# Designing a minibinder against YjaB

The target was the putative N-acetyltransferase YjaB from Gimesia.

Target sequence: MSSLNQISVVTAADHDRVLLVWEAAVRATHDFLLPDEIAALKPLVRQSCFQGMPLFCLRNAEGQVVAFSGIETPKLEALFVHPDWCGQGLGRGLVEHAIGDQGVCLVDVNEQNEQALGFYLHLGFEVAHRSDVDGFGKPYPLLHLKLPDQ

Starting binder: MRALSDLSREELNELFEEQLRFARKTDKDAALEEAERLERRFGVRVIVIDTDEGPVLLFAFGPEEDFDEGYRENARQFREFLRENGYSFLLSV

Here is the predicted structure of the unmutated complex.
């Protein structure tokens, strides 16, 4: 049975599938990276990005993860939807779960990522603070978004 | 050896950029050589984790009985580095 409306916890048995979703999503949105470059980052992402952080997911009818979030309350740290499942409200469902069930009220978005910014603003987040950051002579300003009380 | 918390923001950024750069083209012998180079340059302990997908360099600080906390702090700092330096797509797309 499809679990598209029921969020569950990612377990160790899901990790390979989670990384497959991650890889597919990154490849779909960053086509300037070669597939081998994305695949080479996979062990670093597994060991350094997602380690020690609770992950939650939505599953297809076969029980496979098709979207997941990473949460370190009160902050949403990661959000991915497999490209074959985009446009069906899965990202919104994961964020609504993060807010309602996990106490999330913070998310950071790069200012240059207009699609993600629009997504979180539509969900009710507001820009609370902007940080200038220095990335080897190219600034990547962060917008620190906060969900207003209630 | 220095703790991760003793590094400046600039030193942390440089260390994580080397980690990211290394992840793309490595075997285990190259990982051990890079770990020694980073330890000499930054004065931090560098651990090589041998995974099925290849070696990973991790920066773990603090006593060995607190390895889980040191590992979690490394992950937290690495995520912040990714967002501040144009790699946020690895976390949210």
């Amino acid at each position: 049975m499809s679990s598209l409306n029921q969020i569950s916890v990612v377990t160790a048995a899901d990790h390979d599938r989670v990384l497959l979703v991650w890889e597919a999503a990154v490849r779909a949105t960053h086509d300037f990276l070669l597939p081998d470059e994305i695949a080479a980052l996979k062990p670093l992402v597994r060991q350094s990005c997602f380690q020690g952080m609770p992950l939650f997911c939505l599953r297809n009818a076969e029980g496979q993860v098709v979207a997941f979030s990473g949460i370190e309350t009160p902050k949403l740290e990661a959000l991915f939807v497999h490209p074959d499942w985009c446009g069906q409200g899965l990202g919104r469902g994961l964020v609504e779960h993060a807010i309602g069930d996990q106490g999330v009220c913070l998310v950071d978005v790069n200012e240059q990522n207009e699609q993600a910014l629009g997504f979180y603003l539509h969900l009710g987040f507001e820009v609370a603070h902007r940080s200038d950051v220095d990335g080897f002579g190219k600034p990547y300003p962060l917008l620190h978004l906060k969900l207003p009380d209630q | 050896m220095r703790a991760l918390s003793d590094l400046s923001r600039e030193e942390l950024n440089e260390l994580f950029e080397e980690q990211l750069r290394f992840a793309r083209k490595t075997d285990k012998d190259a990982a051990l050589e890079e770990a020694e180079r980073l330890e000499r340059r930054f004065g931090v302990r560098v651990i090589v984790i041998d995974t099925d997908e290849g070696p990973v360099l991790l920066f773990a600080f603090g006593p060995e009985e607190d390895f889980d906390e040191g590992y979690r702090e490394n992950a937290r700092q690495f995520r912040e580095f990714l967002r501040e330096n144009g790699y946020s797509f690895l976390l949210s797309v």

Every structure and effect described here was predicted, and none was measured.

## The binder's C-terminal region

Swapping in p.Gly86Met gave a weaker predicted binder than the starting sequence. In a binder loop, Gly86 had only grazed target Tyr140, whereas methionine packed against it. Elsewhere, binder Arg83 lost its backbone hydrogen bond to target Asn110. Glycine permits unusual backbone angles, which may have mattered more than the added packing.

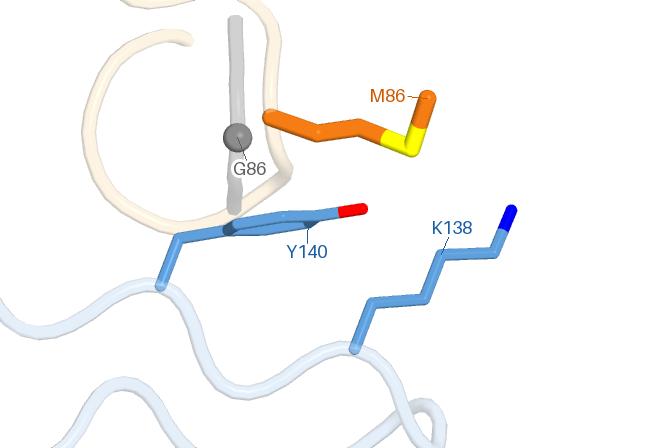
The p.Gly86Met site with target Lys138 and Tyr140, showing the old side chain in gray, the new one in orange and target residues in blue. Each close-up shows one of several predicted models, with close polar atoms joined by dashes; the text goes by what most predictions agree on, which may be fewer bonds.

For predicted binding to YjaB, p.Phe78Leu + p.Leu90Val + p.Ser92Asp + p.Val93Ala was highly unfavorable. In the parent sequence, binder Phe78 had rested on target Leu44, Ser48 and Cys49, binder Leu90 on target Trp22 and Leu41, and binder Val93 on target Ala25, Thr29 and Phe80. The candidate could not be placed reliably. Shrinking these hydrophobic side chains while adding a charge near target Leu79 and Phe80 plausibly spoiled the fit, but no single substitution could be blamed.

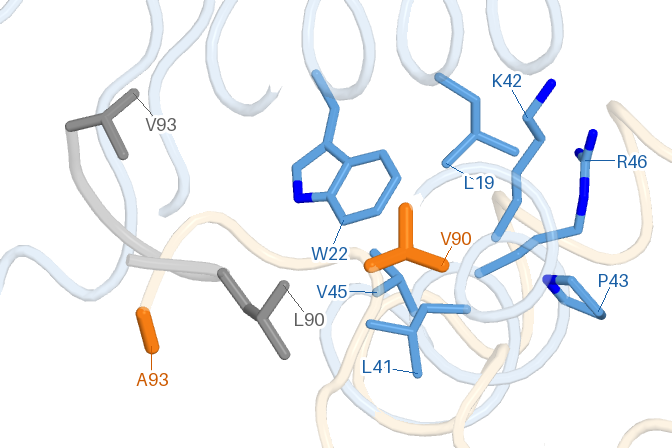
The p.Val93Ala and p.Leu90Val substitutions laid onto the parent pose, with target residues including Trp22 and Leu41.

The substitution p.Arg76His left predicted binding about as good as before, and was not kept. In binder helix 3, Arg76 had formed a salt bridge with target Glu72, which the shorter histidine scarcely reached. That bridge therefore seemed dispensable.

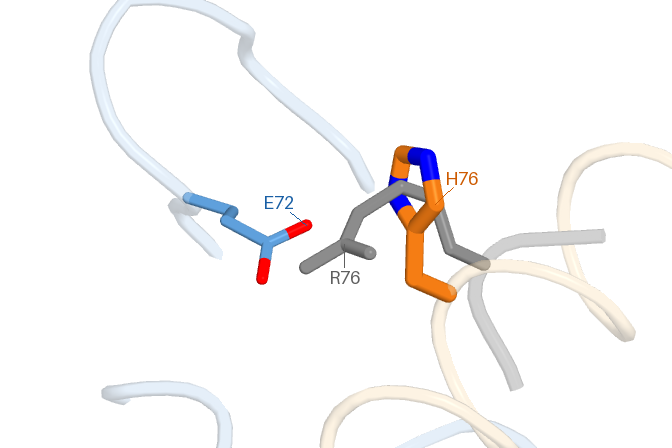
The p.Arg76His site with target Glu72.

Candidate p.Arg79Glu behaved as a severely compromised binder in the predictions. Binder Arg79, a turn further along, had made salt bridges with target Glu72 and Glu77 and a hydrogen bond to the backbone of target Cys49. With glutamate, no dependable binding arrangement emerged, probably because a negative charge now faced two acidic side chains.

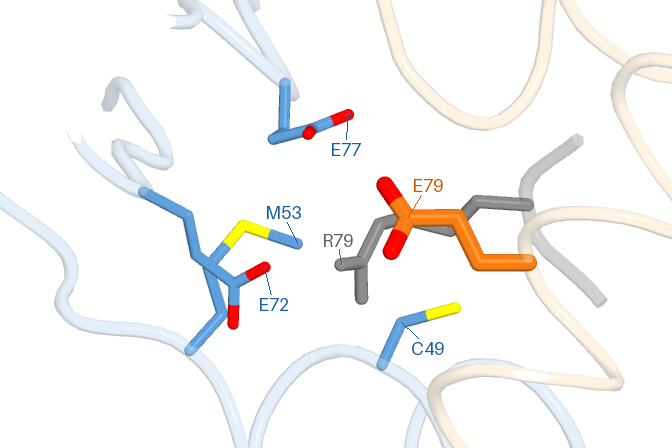
The p.Arg79Glu site with target Cys49, Met53, Glu72 and Glu77.

Upon p.Phe78His, the complex was predicted to form about as readily. Histidine preserved this helix 3 position's packing against target Leu44, Ser48 and Cys49 and added a hydrogen bond to Ser48. Either flat ring apparently suited the site, and phenylalanine stayed.

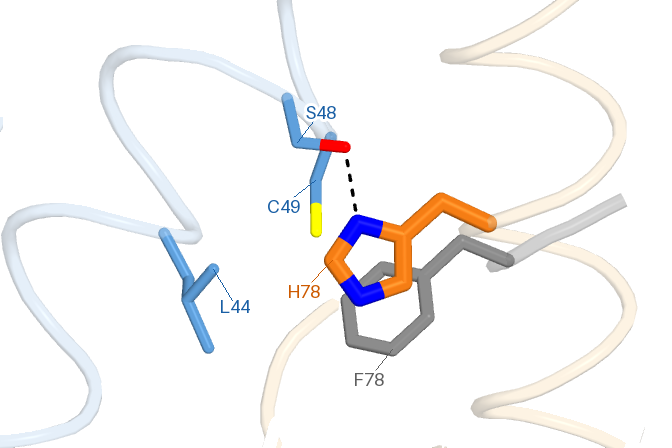
The p.Phe78His site with target Leu44, Ser48 and Cys49.

Next came p.Leu91Val, which greatly worsened predicted binding. In binder helix 4, Leu91 had packed against target Cys49 and shared a backbone-to-backbone hydrogen bond with target Leu79. The valine candidate had no trustworthy placement. Being shorter and branched close to the backbone, valine may have disturbed both the packing and the local geometry.

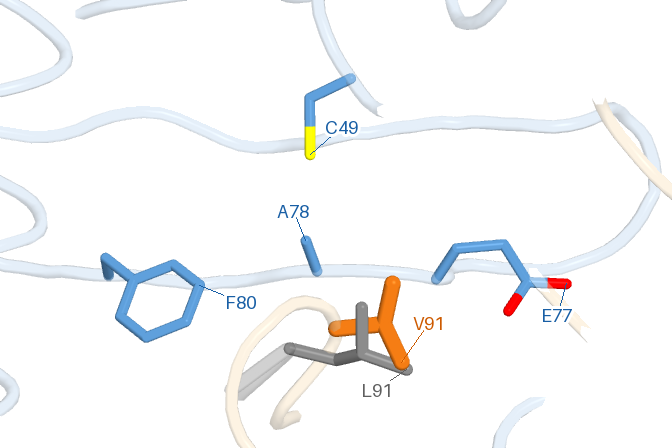
The p.Leu91Val site with target Cys49, Glu77, Ala78 and Phe80.

With p.Asn85Tyr swapped in, the candidate was expected to bind much like the parent sequence. At the end of binder helix 3, asparagine had only skimmed the target loop around Asp134, and tyrosine did little more. Contacts elsewhere were traded without evident benefit, so the starting design remained the parent sequence.

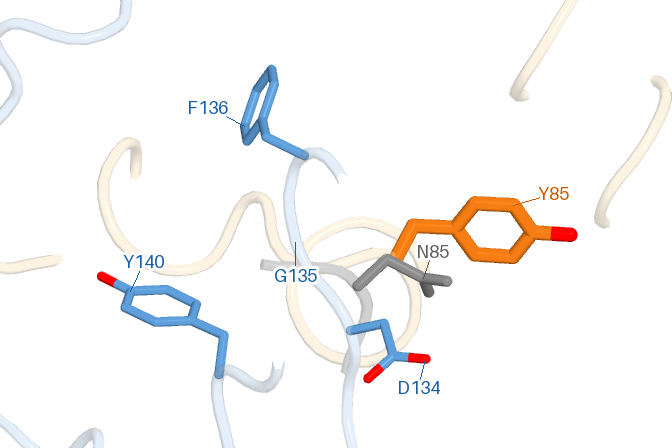
The p.Asn85Tyr site with target Asp134, Gly135, Phe136 and Tyr140.

## In and around the contact with target Glu37 to Gly52

The effect of p.Arg21Glu on predicted binding was favorable, and it was carried forward. Neither residue at this position in binder helix 1 made steady contact with the target. Elsewhere, although some contacts were lost, binder Arg24 and Arg83 gained salt bridges to target Glu37 and Asp108 respectively, and binder Tyr87 settled against target Phe136. The charge reversal presumably acted indirectly.

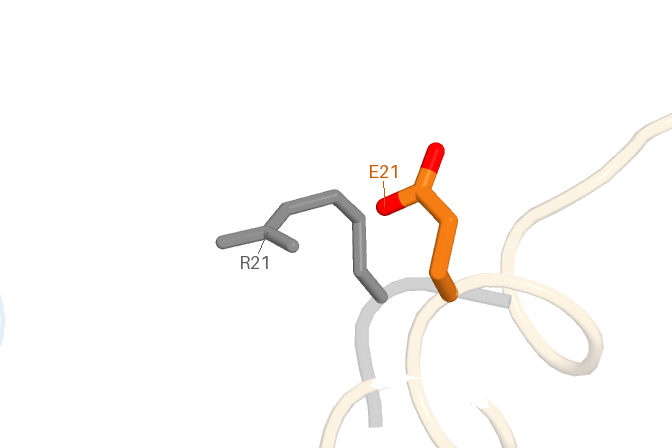
The p.Arg21Glu site, with no target residue close enough to draw.

Introducing p.Val56Leu left a weaker predicted binder than the new parent sequence. In binder strand 2, valine had packed against target Pro43, Leu44 and Gln47, and leucine lost the Gln47 contact. Valine's compact, branched shape favors strands and perhaps fitted this surface better.

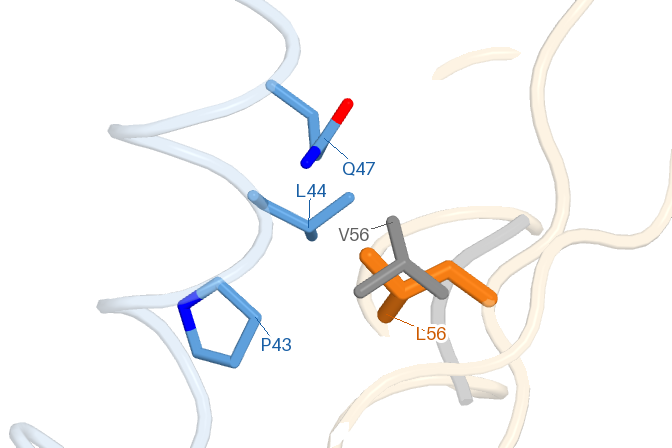
The p.Val56Leu site with target Pro43, Leu44 and Gln47.

Candidate p.Ala75Ser was modelled as an improved binder and became the parent sequence. In binder helix 3, alanine had only brushed target Ser48, Cys49 and Gln51, whereas serine hydrogen-bonded to the Ser48 backbone. A hydroxyl with little added bulk seemed to suit the space. Binder Arg24 also gained packing against target Leu41, while hydrogen bonds joined binder Lys28 to the backbone of target Ala40 and the backbone of binder Val93 to target Asn113.

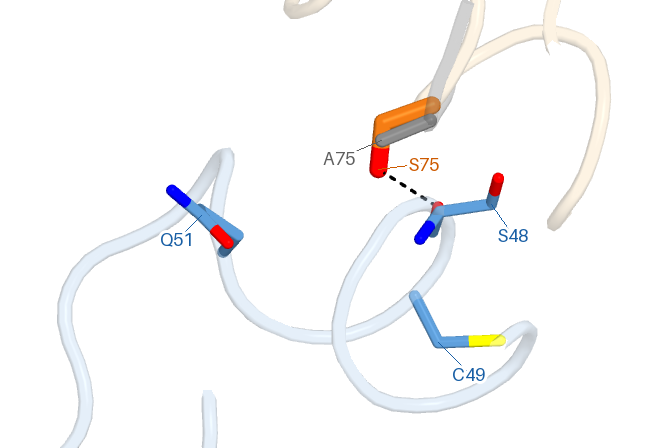
The p.Ala75Ser site with target Ser48, Cys49 and Gln51.

Upon p.Arg72Tyr, the complex was predicted to form far less readily. Binder Arg72, in helix 3, had lightly touched target Gly52, and tyrosine found no steady partner. Binder Ser88 lost its hydrogen bond to target Asn110, and binder Val56 its packing against target Gln47. These changes suggested a shifted fit, since the local contacts did not explain so large a penalty.

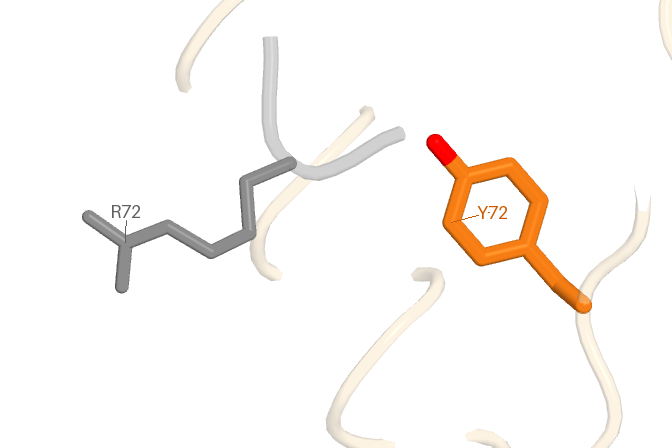
The p.Arg72Tyr site, with the parent binder laid onto the new pose and no target residue close enough to draw.

The next case was p.Leu57Met, which worsened computed binding. Both side chains, in binder strand 2, only grazed target Leu44. However, binder Arg24 lost its contacts with target Glu37 and Leu41, and binder Lys28 its bond to target Ala40. Methionine may have altered the binder's internal packing and displaced these residues.

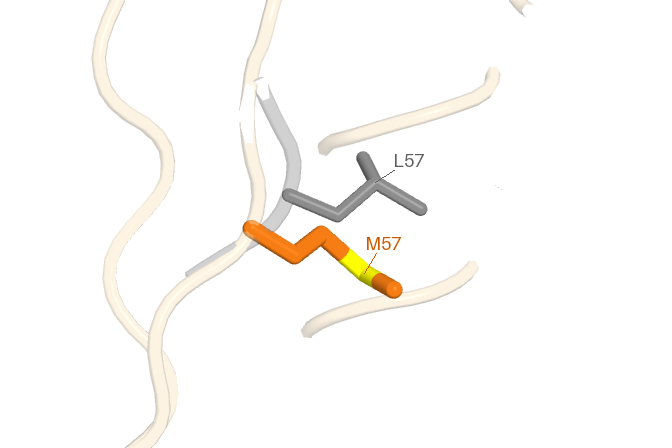
The p.Leu57Met site, with no target residue within drawing distance.

## Binder loops and helices across the interface

Swapping in p.Gly54Ile + p.Ser75Leu + p.Glu84Ile + p.Leu91Val produced a far weaker predicted binder, with no reliable position on the target. Binder Gly54 and Glu84 had been only marginally in contact with target Pro43 and Val133 respectively. The set also removed the binder's Ser75 hydroxyl and repeated p.Leu91Val. That substitution had been very damaging alone and might have sufficed here, though the individual effects were not separated.

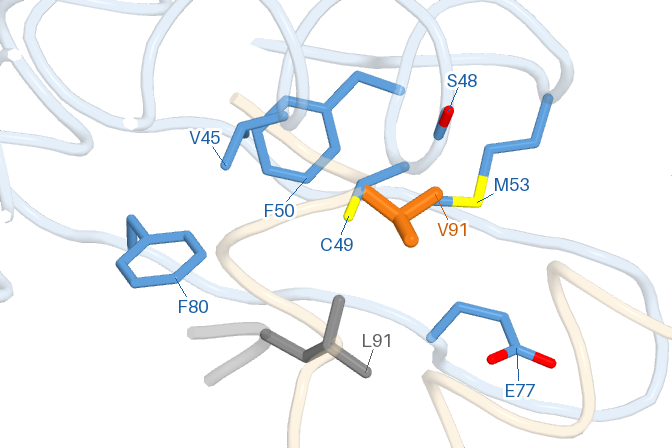
The p.Leu91Val substitution laid onto the parent pose, with target residues including Cys49, Glu77 and Phe80.

For predicted binding to YjaB, p.Tyr87His had essentially no effect, and it was not adopted. In binder helix 4, tyrosine had packed against target Phe136, which histidine hardly touched. This aromatic contact appeared to contribute little.

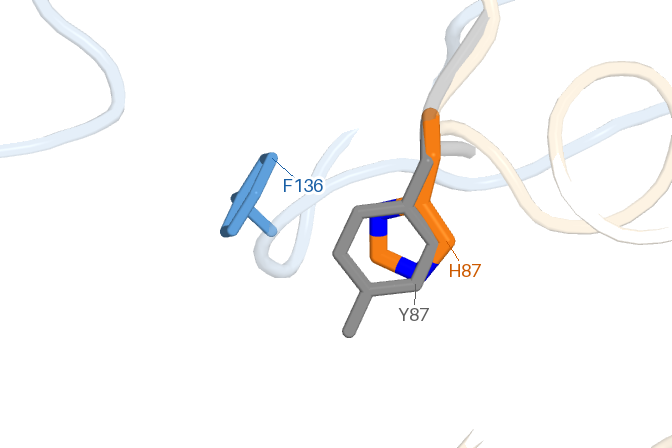
The p.Tyr87His site with target Phe136.

The substitution p.Lys25Ile left the binder much weaker in the predictions. Binder Lys25, in a loop, had just reached target Ala40, and isoleucine made no lasting contact. The neighboring binder residues Arg24 and Lys28 lost the same contacts as with p.Leu57Met. A branched hydrophobic residue may have reshaped the loop, although the contacts did not explain why this penalty was larger.

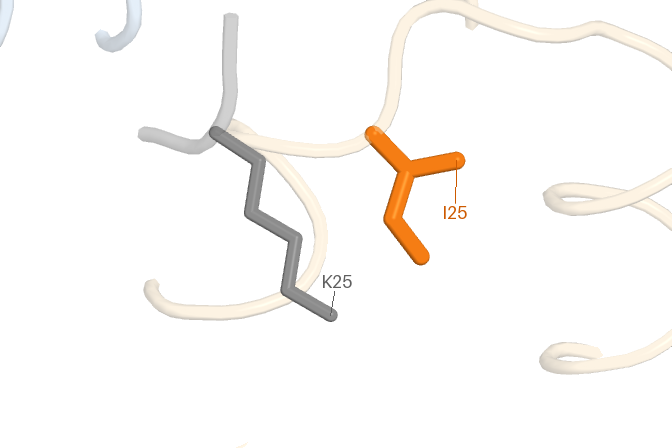
The p.Lys25Ile site, with the parent binder laid onto the new pose and no target residue near enough to show.

Candidate p.Gln19Val + p.Ile49Val + p.Glu53Asp + p.Asn74Tyr behaved as an improved binder in the predictions and was kept. In a binder loop, Asp53 packed against target Lys42 and Pro43 and gained a salt bridge with Lys42, despite lying near the like charge of target Asp16. In binder helix 3, Tyr74 packed against and hydrogen-bonded to target Ser48, which asparagine had merely brushed. Binder Val19 largely gave up glutamine's contact with target Leu44, and binder position 49 still had no steady contact. The new interactions offered a plausible explanation, but the gain belonged to the set as a whole.

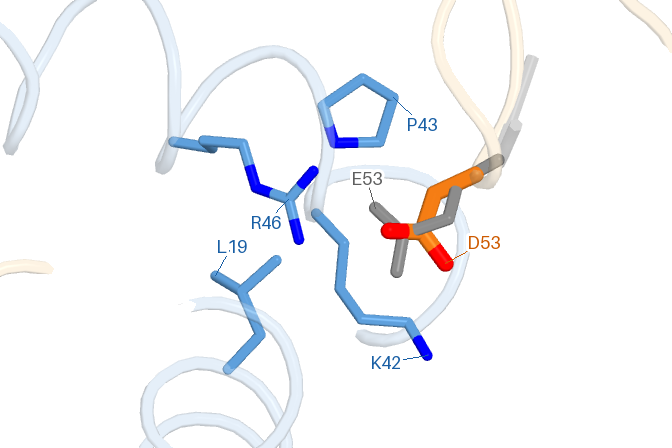
The p.Glu53Asp site with target Leu19, Lys42, Pro43 and Arg46.

## The interface as a whole

The best design carried p.Gln19Val + p.Arg21Glu + p.Ile49Val + p.Glu53Asp + p.Asn74Tyr + p.Ala75Ser. It was predicted to bind far better than the starting sequence, with a confidently modelled interface.

Final binder: MRALSDLSREELNELFEEVLEFARKTDKDAALEEAERLERRFGVRVIVVDTDDGPVLLFAFGPEEDFDEGYREYSRQFREFLRENGYSFLLSV

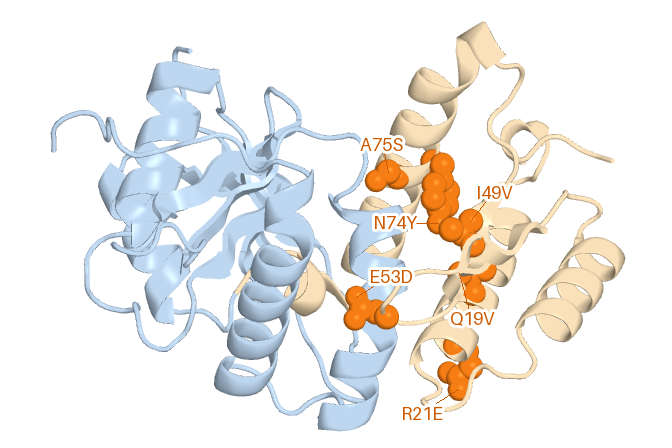
The final complex, with the target in pale blue, the binder in pale orange and side chains that differ from the start as orange spheres.

The predictions favored a hydrophobic binder C-terminus, with Phe89, Leu90, Leu91 and Val93 against the target and backbone hydrogen bonds to target Leu79. They favored a positive side chain at binder position 79, facing target Glu72 and Glu77. Binder Arg24 and Arg83 also met acidic partners, though neither was varied. Along target Pro43 to Cys49, the preferred binder residues were valine at 56, a small hydrogen-bond donor at 75 and a ring at 78. Binder Glu21 helped without steady contact, while Asp53 and Tyr74 were supported only as part of a group.

The predictions disfavored reversing the charge at binder position 79, shortening Leu91 to valine, and enlarging Gly86 to methionine or Val56 to leucine. They also favored retaining binder Lys25, Leu57 and Arg72, where the replacements tried were costly even though these residues scarcely touched the target.